Scientist: The site centres on an exposed aspartate, sitting in a loop just ahead of a leucine-rich stretch of helix. It belongs to our target, a UPF0033 domain-containing protein from Thermodesulfobacteriota.

Target sequence: MREKADYSLDFRGAITDLSLLKLRRVFREMKSDQTLEVLGLDPETRSDLFRLLPPVAYELICVEEKENTPIRVHLRKTEN

Starting minibinder: NPEPEAVASIIFEVEGVQYLVVLFSDGTLVIYRLDDDDPVIVPFSELSPRVQRRVRAAIPVLRARHRRRLRRRLRARLQ

Structure prediction before any mutation:
């Protein structure tokens, strides 16, 4: 069963690549232990997401990659 | 009047500083320096030679990312 996230960013159908700036802003506003899901990622943006966020700042809950579906990332902000 | 749209981006790091390079639909690039504050737009001429080389190397990658994204969107719309 997929757990609901405290924050959700949905990039399905978007053609603009300023999504990472929005993600960065949202992540900085999150409190410790809050969760974020990001929907509608392509493989390139998924890789850049993990470069953007410091690995020590989050705990990866899951990455969902199914054939013919956009990528979903679910993570929890850790204590900093 | 229509404004250029961001169609691809790439992140890289040089000497501990992250940069986001964004390709727009009119062919222009905007370079963001990502530090502890809000992102700052930096003109290409003010970047270090090492960062300039990374930006130049990113151009064909950005164009390829844009093409792949367009192909995926066309495929999705056809069925």

Colleague: That is the target's Asp17. Every structure and outcome here comes from a model, so experiments might tell a different story. Mutations are always in the binder, and each mutant is compared with the baseline, the best design so far.

Scientist: What happens with histidine in place of Leu34, leucine in place of Asp38 and glutamate in place of Arg65? Both loop residues graze target Arg24, while the helical Arg65 forms a salt bridge with target Asp48.

Colleague: The mutant underperforms badly in silico, and no reliable binding mode emerges. Glutamate would face the acidic target residues Glu44 and Asp48, so repulsion is plausible, though the loop mutations may contribute.

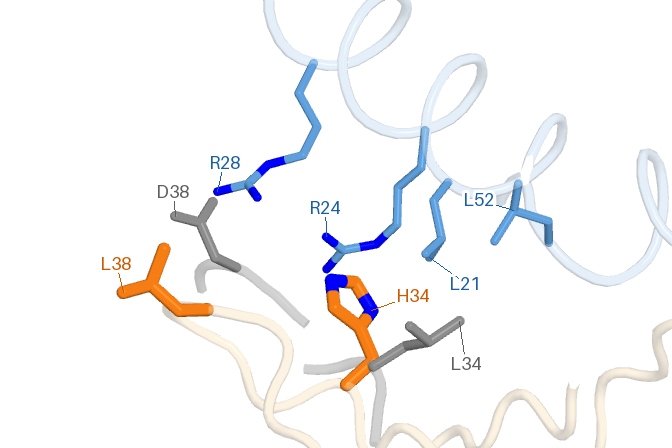
Histidine in place of Leu34 and leucine in place of Asp38, overlaid on the baseline pose near target Leu21 and Arg24, with old side chains gray, new ones orange and target residues blue. Dashes in these pictures mark polar contacts in a single prediction; only those that persist from model to model count as bonds in the text.

Scientist: How about tryptophan in place of Tyr32 and leucine in place of Arg72? The tyrosine, on the third strand, rests against target Leu21, and the arginine pairs with target Asp42 and Glu44.

Colleague: It underperforms in silico. Tryptophan still meets target Leu21, but Leu72 makes no lasting contact, so the missing salt bridges are the likelier cause.

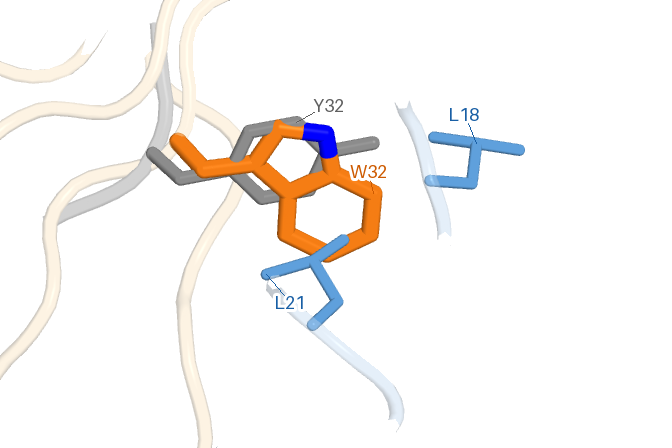
Tryptophan in place of Tyr32, beside target Leu18 and Leu21.

Scientist: Take valine in place of Ile10 and histidine in place of Arg69. Ile10 only brushes target Asp48; Arg69 bridges to target Asp17 and Asp42 and hydrogen-bonds to Thr45.

Colleague: In silico, this pair underperforms. Valine stays marginal, histidine loses steady contact, and binder Ser9 gives up a hydrogen bond to target Asp17. Histidine is probably too short and too weakly charged to serve these aspartates.

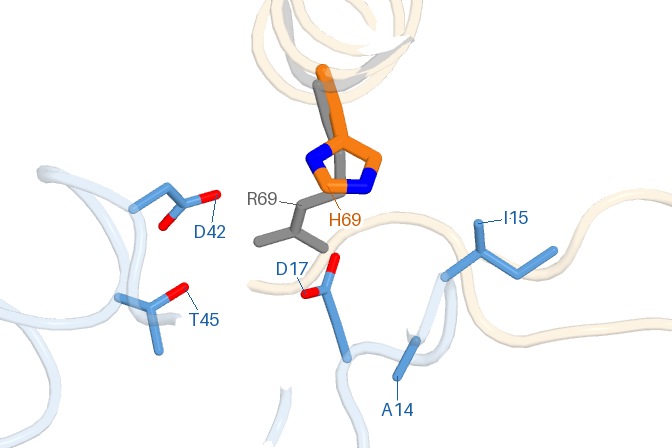
Histidine in place of Arg69, near target Asp17, Asp42 and Thr45.

Scientist: And tyrosine in place of Ala8, with asparagine in place of Asp36? Ala8 hardly reaches target Asp17, and the backbone of Asp36 bonds to target Arg28.

Colleague: The mutant underperforms the baseline in silico. Yet Tyr8 gains a hydrogen bond to target Asp42, and Asn36 keeps the backbone bond. The contacts don't explain the result.

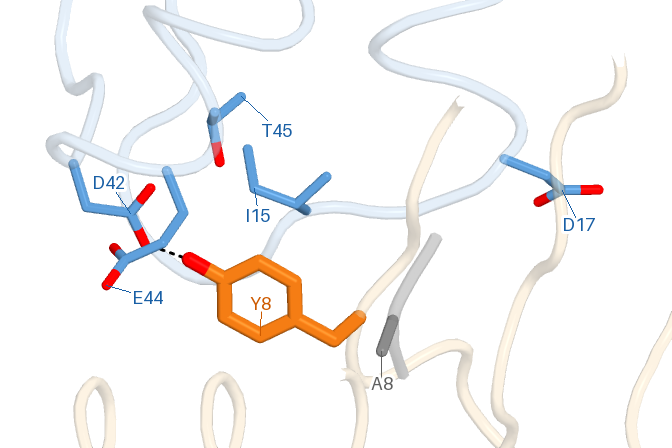
Tyrosine in place of Ala8, near target Asp17 and Asp42.

Scientist: What of isoleucine in place of Glu5 and leucine in place of Ile11? Glu5 lies against target Ile15, and Ile11, on the first strand, against target Asp48 and Leu52.

Colleague: This mutant outperforms in silico and becomes the baseline. Ile5 offers target Ile15 a hydrophobic partner. Leu11 keeps the old contacts, reaches target Arg51 and bonds through its backbone to target Asp48. Either mutation could be improving the fit.

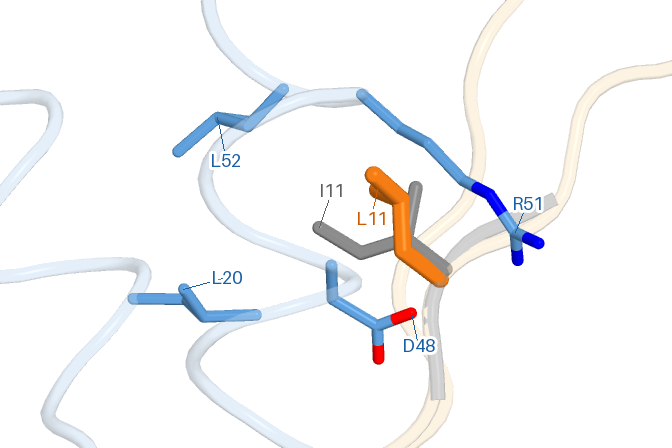
Leucine in place of Ile11, among target Asp48, Arg51 and Leu52.

Scientist: Suppose we put glycine in place of Tyr32 and leucine in place of Pro39. Both original residues lean on target Leu21.

Colleague: That underperforms by a wide margin in silico, and the complex becomes uncertain. Glycine removes a ring covering that leucine and may weaken the strand, while losing proline may loosen the loop.

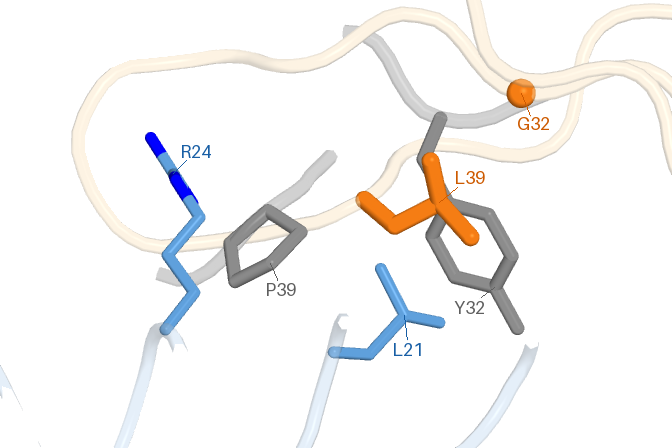
Glycine in place of Tyr32 and leucine in place of Pro39, near target Leu21 and Arg24.

Scientist: Consider threonine in place of Ala8, at the fringe of target Asp17, and aspartate in place of Leu11, which nestles among target Asp48, Arg51 and Leu52.

Colleague: In silico it underperforms severely, with no dependable placement on the target. Aspartate would probably bury a charge against target Leu52, right beside the like charge of Asp48.

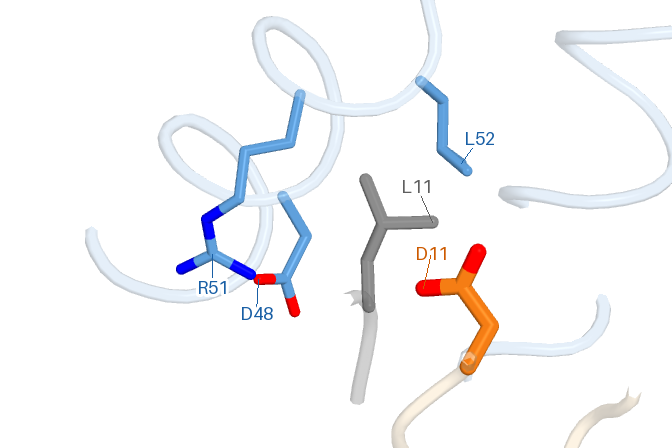
Aspartate in place of Leu11, near target Asp48, Arg51 and Leu52.

Scientist: What about leucine in place of Val7 and alanine in place of Leu34? Val7 skims target Asp17, and Leu34 now sits against target Arg24.

Colleague: The mutant underperforms heavily in silico. Leu7 has no stable contact, and Ala34 trades side-chain packing for a backbone bond to target Arg24. Binder Ile5 and Ala6 also lose their packing along target Ile15, Asp17 and Leu18, suggesting that the binder shifts.

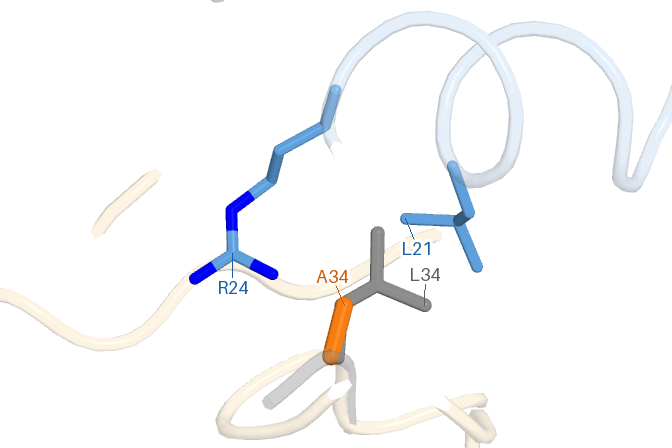
Alanine in place of Leu34, near target Leu21 and Arg24, with the old binder overlaid on the new pose.

Scientist: And methionine in place of Ile10, isoleucine in place of Asp35 and histidine in place of Pro39? Respectively, the old residues graze target Asp48, bond through the backbone to target Arg24, and contact target Leu21.

Colleague: Together they underperform in silico. Met10 stays peripheral and His39 still meets target Leu21. Backbone bonds to target Arg24 vanish at binder positions 35 and 37, although one appears at 38. The loop may rearrange, and it also has less negative charge to offer the arginine.

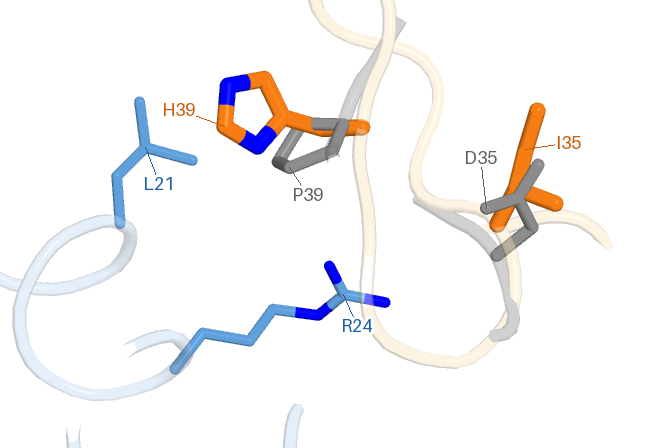
Isoleucine in place of Asp35 and histidine in place of Pro39, beside target Leu21 and Arg24.

Scientist: How do lysine in place of Ser9, isoleucine in place of Leu20 and glutamate in place of Asp37 fare? Ser9 bonds through its backbone to target Asp17, as Asp37 does to target Arg24. Binder Leu20 touches the target's own Leu20 and Leu21.

Colleague: They outperform in silico, and all are carried forward. Lys9 forms a salt bridge with target Asp17, hydrogen-bonds to target Ser19 and Thr45, and lies along target Leu20. Ile20 and Glu37 preserve the earlier contacts, while binder Arg69 loses its bridge to target Asp42 and bonds to the backbone of Ile15. Lysine's reach and charge look like the main gain, though it is never tested alone.

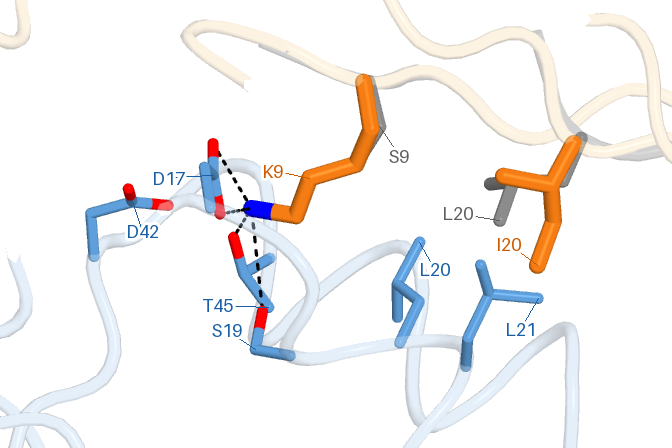
Lysine in place of Ser9 and isoleucine in place of Leu20, near target Asp17, Ser19, Leu20, Leu21 and Thr45.

Scientist: Now lysine in place of Tyr32 and asparagine in place of Arg69. The tyrosine covers target Leu21; the arginine lies on target Asp17 and bonds to the backbone of Ala14 and Ile15.

Colleague: This one underperforms drastically in silico, and its docking is unresolved. Lysine presumably makes a poor cover for leucine, and asparagine, like histidine earlier, lacks arginine's length and full charge.

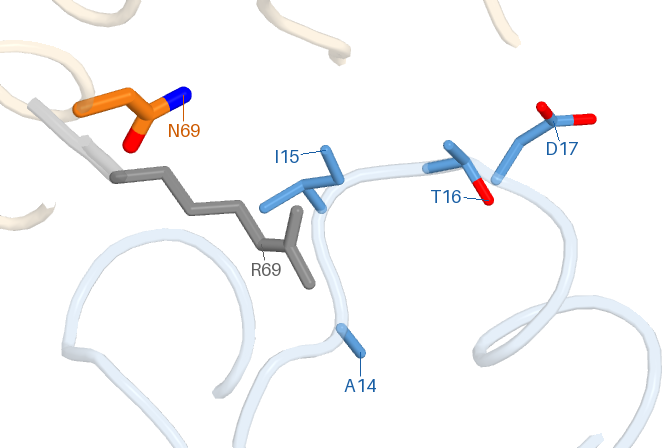
Asparagine in place of Arg69, near target Ala14, Ile15 and Asp17.

Scientist: What comes of isoleucine in place of Phe12, on the first strand, and arginine in place of His66, on the helix? Neither old residue touches the target consistently.

Colleague: The mutant outperforms in silico and takes over as the baseline. The new side chains make no steady contact either, but binder Leu11 regains a backbone bond to target Asp48 that the previous baseline lacks. Any benefit is probably indirect, perhaps through how the strand sits.

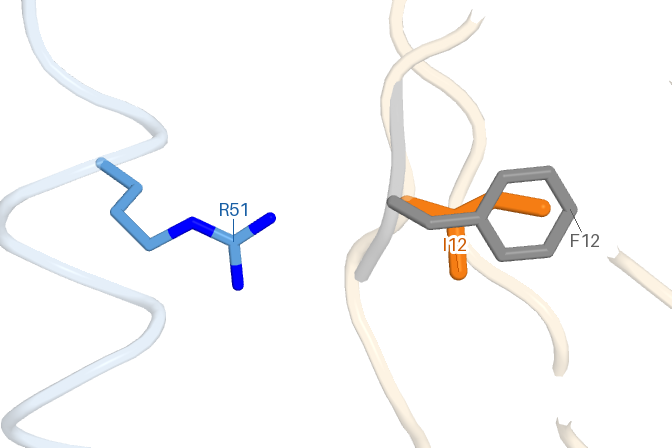
Isoleucine in place of Phe12, with target Arg51 nearby.

Scientist: Take tyrosine in place of Ala6 and tryptophan in place of Gln18. Ala6 tucks against target Asp17 and Leu18, bonding backbone to backbone with the former, and Gln18 bonds to the backbone of target Arg51.

Colleague: It underperforms in silico. Tyr6 spreads over target Ile15, Thr16 and Asp17, and Trp18 over target Arg51 and Leu52, but both hydrogen bonds disappear. Binder Lys9 also loses its salt bridge and its bond to target Ser19. Added bulk seems to displace well-aligned polar contacts.

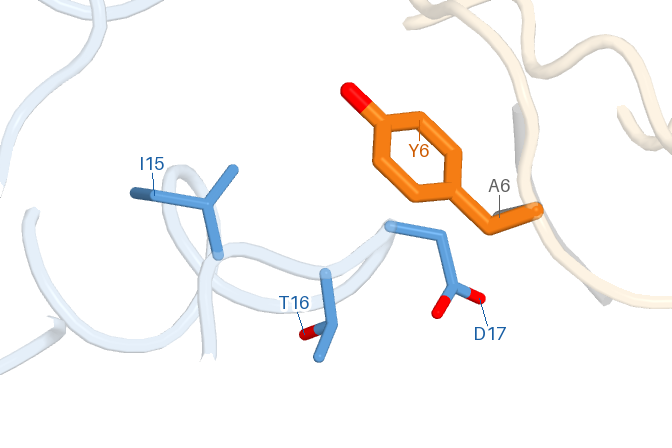
Tyrosine in place of Ala6, near target Ile15, Thr16 and Asp17, with the old binder overlaid on the new pose.

Scientist: How about serine in place of both Ile20 and Val22, with glutamine in place of Arg73? Ile20 presses on target Leu20 and Leu21, and Val22 brushes the latter. Arg73 contacts target Ile15 and bonds to the backbone of Ala14.

Colleague: In silico, the mutant greatly underperforms. Ser20 scarcely reaches the leucines, Ser22 meets target Asp17, and Gln73 loses steady contact. Binder Ala6 and Lys9 lose their backbone bond and salt bridge to that aspartate. Stripping hydrophobic surface from the sheet may let the interface slide.

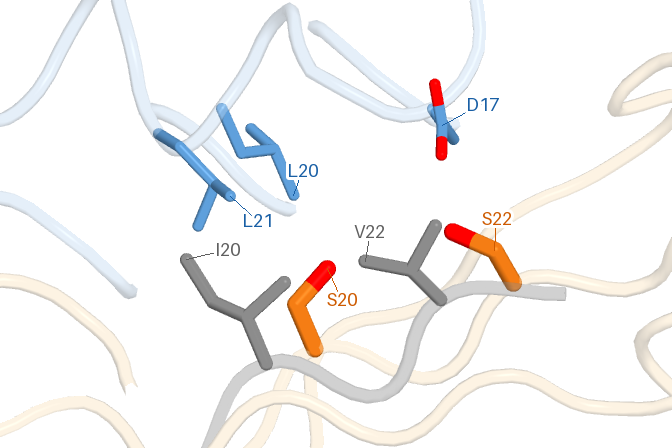
Serine in place of Ile20 and Val22, near target Asp17, Leu20 and Leu21.

Scientist: And glutamate in place of Asp36, with isoleucine in place of Arg72? The backbone of Asp36 bonds to target Arg28, and Arg72 pairs with target Asp42 and Glu44.

Colleague: The pair underperforms sharply in silico. The Glu36 backbone switches to target Arg24, which binder Asp35 and Pro39 release. Ile72 makes no lasting contact, like the leucine tried there, again suggesting that this acidic patch needs a positive partner.

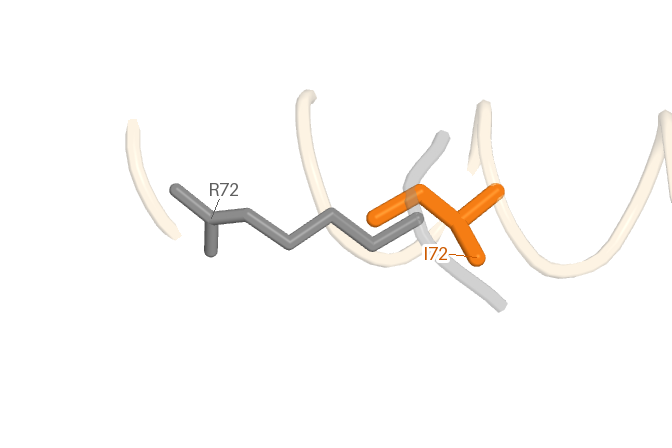
Isoleucine in place of Arg72, with the old binder overlaid on the new pose and no target residue close enough to draw.

Scientist: Consider leucine in place of Ala8, glutamine in place of Leu11 and glutamate in place of Asp36. Ala8 skims target Asp17, and Asp36 bonds to target Arg28. Leu11 contacts target Asp48, Arg51 and Leu52, with backbone bonds to the first two.

Colleague: This mutant underperforms markedly in silico, without a trustworthy binding mode. Glutamine, like aspartate, may be too polar for position 11, but every mutant altered at 8 or 36 also falls behind, so the cause is unclear.

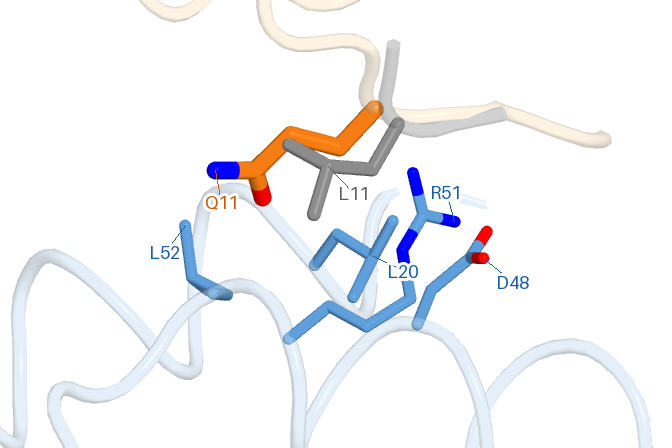
Glutamine in place of Leu11, overlaid on the baseline pose near target Asp48, Arg51 and Leu52.

Scientist: What about lysine in place of Leu34, which rests on target Arg24, and phenylalanine in place of Arg65, which touches target Glu44 and bridges to Asp48?

Colleague: It underperforms in silico by a long way, and the model cannot settle on a complex. Lysine would put positive charge beside an arginine, and phenylalanine cannot form the salt bridge. Either could matter.

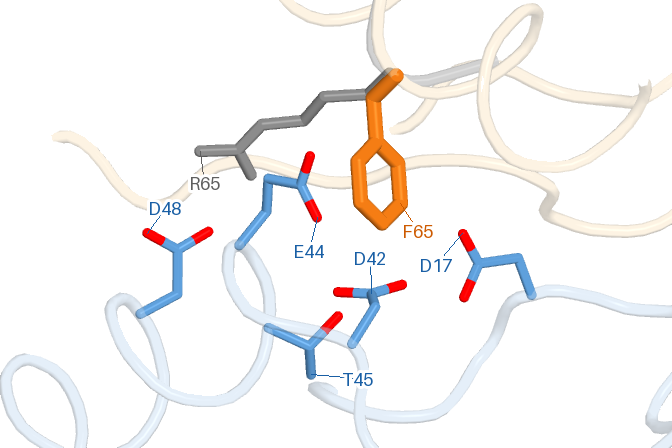
Phenylalanine in place of Arg65, overlaid on the baseline pose near target Glu44 and Asp48.

Scientist: Which design comes out best overall?

Colleague: The baseline carrying Ile5, Lys9, Leu11, Ile12, Ile20, Glu37 and Arg66. It far outperforms the start in silico, with a confidently predicted interface.

Its sequence: NPEPIAVAKILIEVEGVQYIVVLFSDGTLVIYRLDDEDPVIVPFSELSPRVQRRVRAAIPVLRARRRRRLRRRLRARLQ

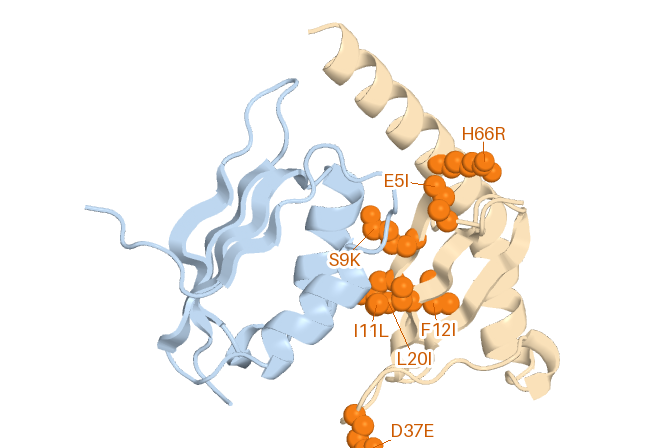
The final complex, with the target pale blue, the binder pale orange and side chains that differ from the start as orange spheres.

Scientist: So what does this target want from a binder?

Colleague: The mutations come in groups, so individual preferences are inferences. The predictions favor long, positive side chains facing the target's Asp17, Asp42, Glu44 and Asp48: lysine at binder position 9 and arginines at 65, 68, 69 and 72, with Arg73 holding the neighbouring target loop.

They also favor hydrophobic cover, with binder Ile5 on target Ile15, Leu11 on target Leu52, and Ile20, Tyr32 and Pro39 around target Leu21. Binder Ala6 and Gln18 supply hydrogen bonds to the target's backbone. Leu34 and the acidic loop from 35 to 37 meet target Arg24 and Arg28, the loop bonding through its backbone.

The changes to avoid, on these predictions, are replacing the interface arginines with neutral or acidic residues, putting polar residues at 11 or 20, losing the ring at 32 or the leucine at 34, and enlarging the alanines at 6 and 8.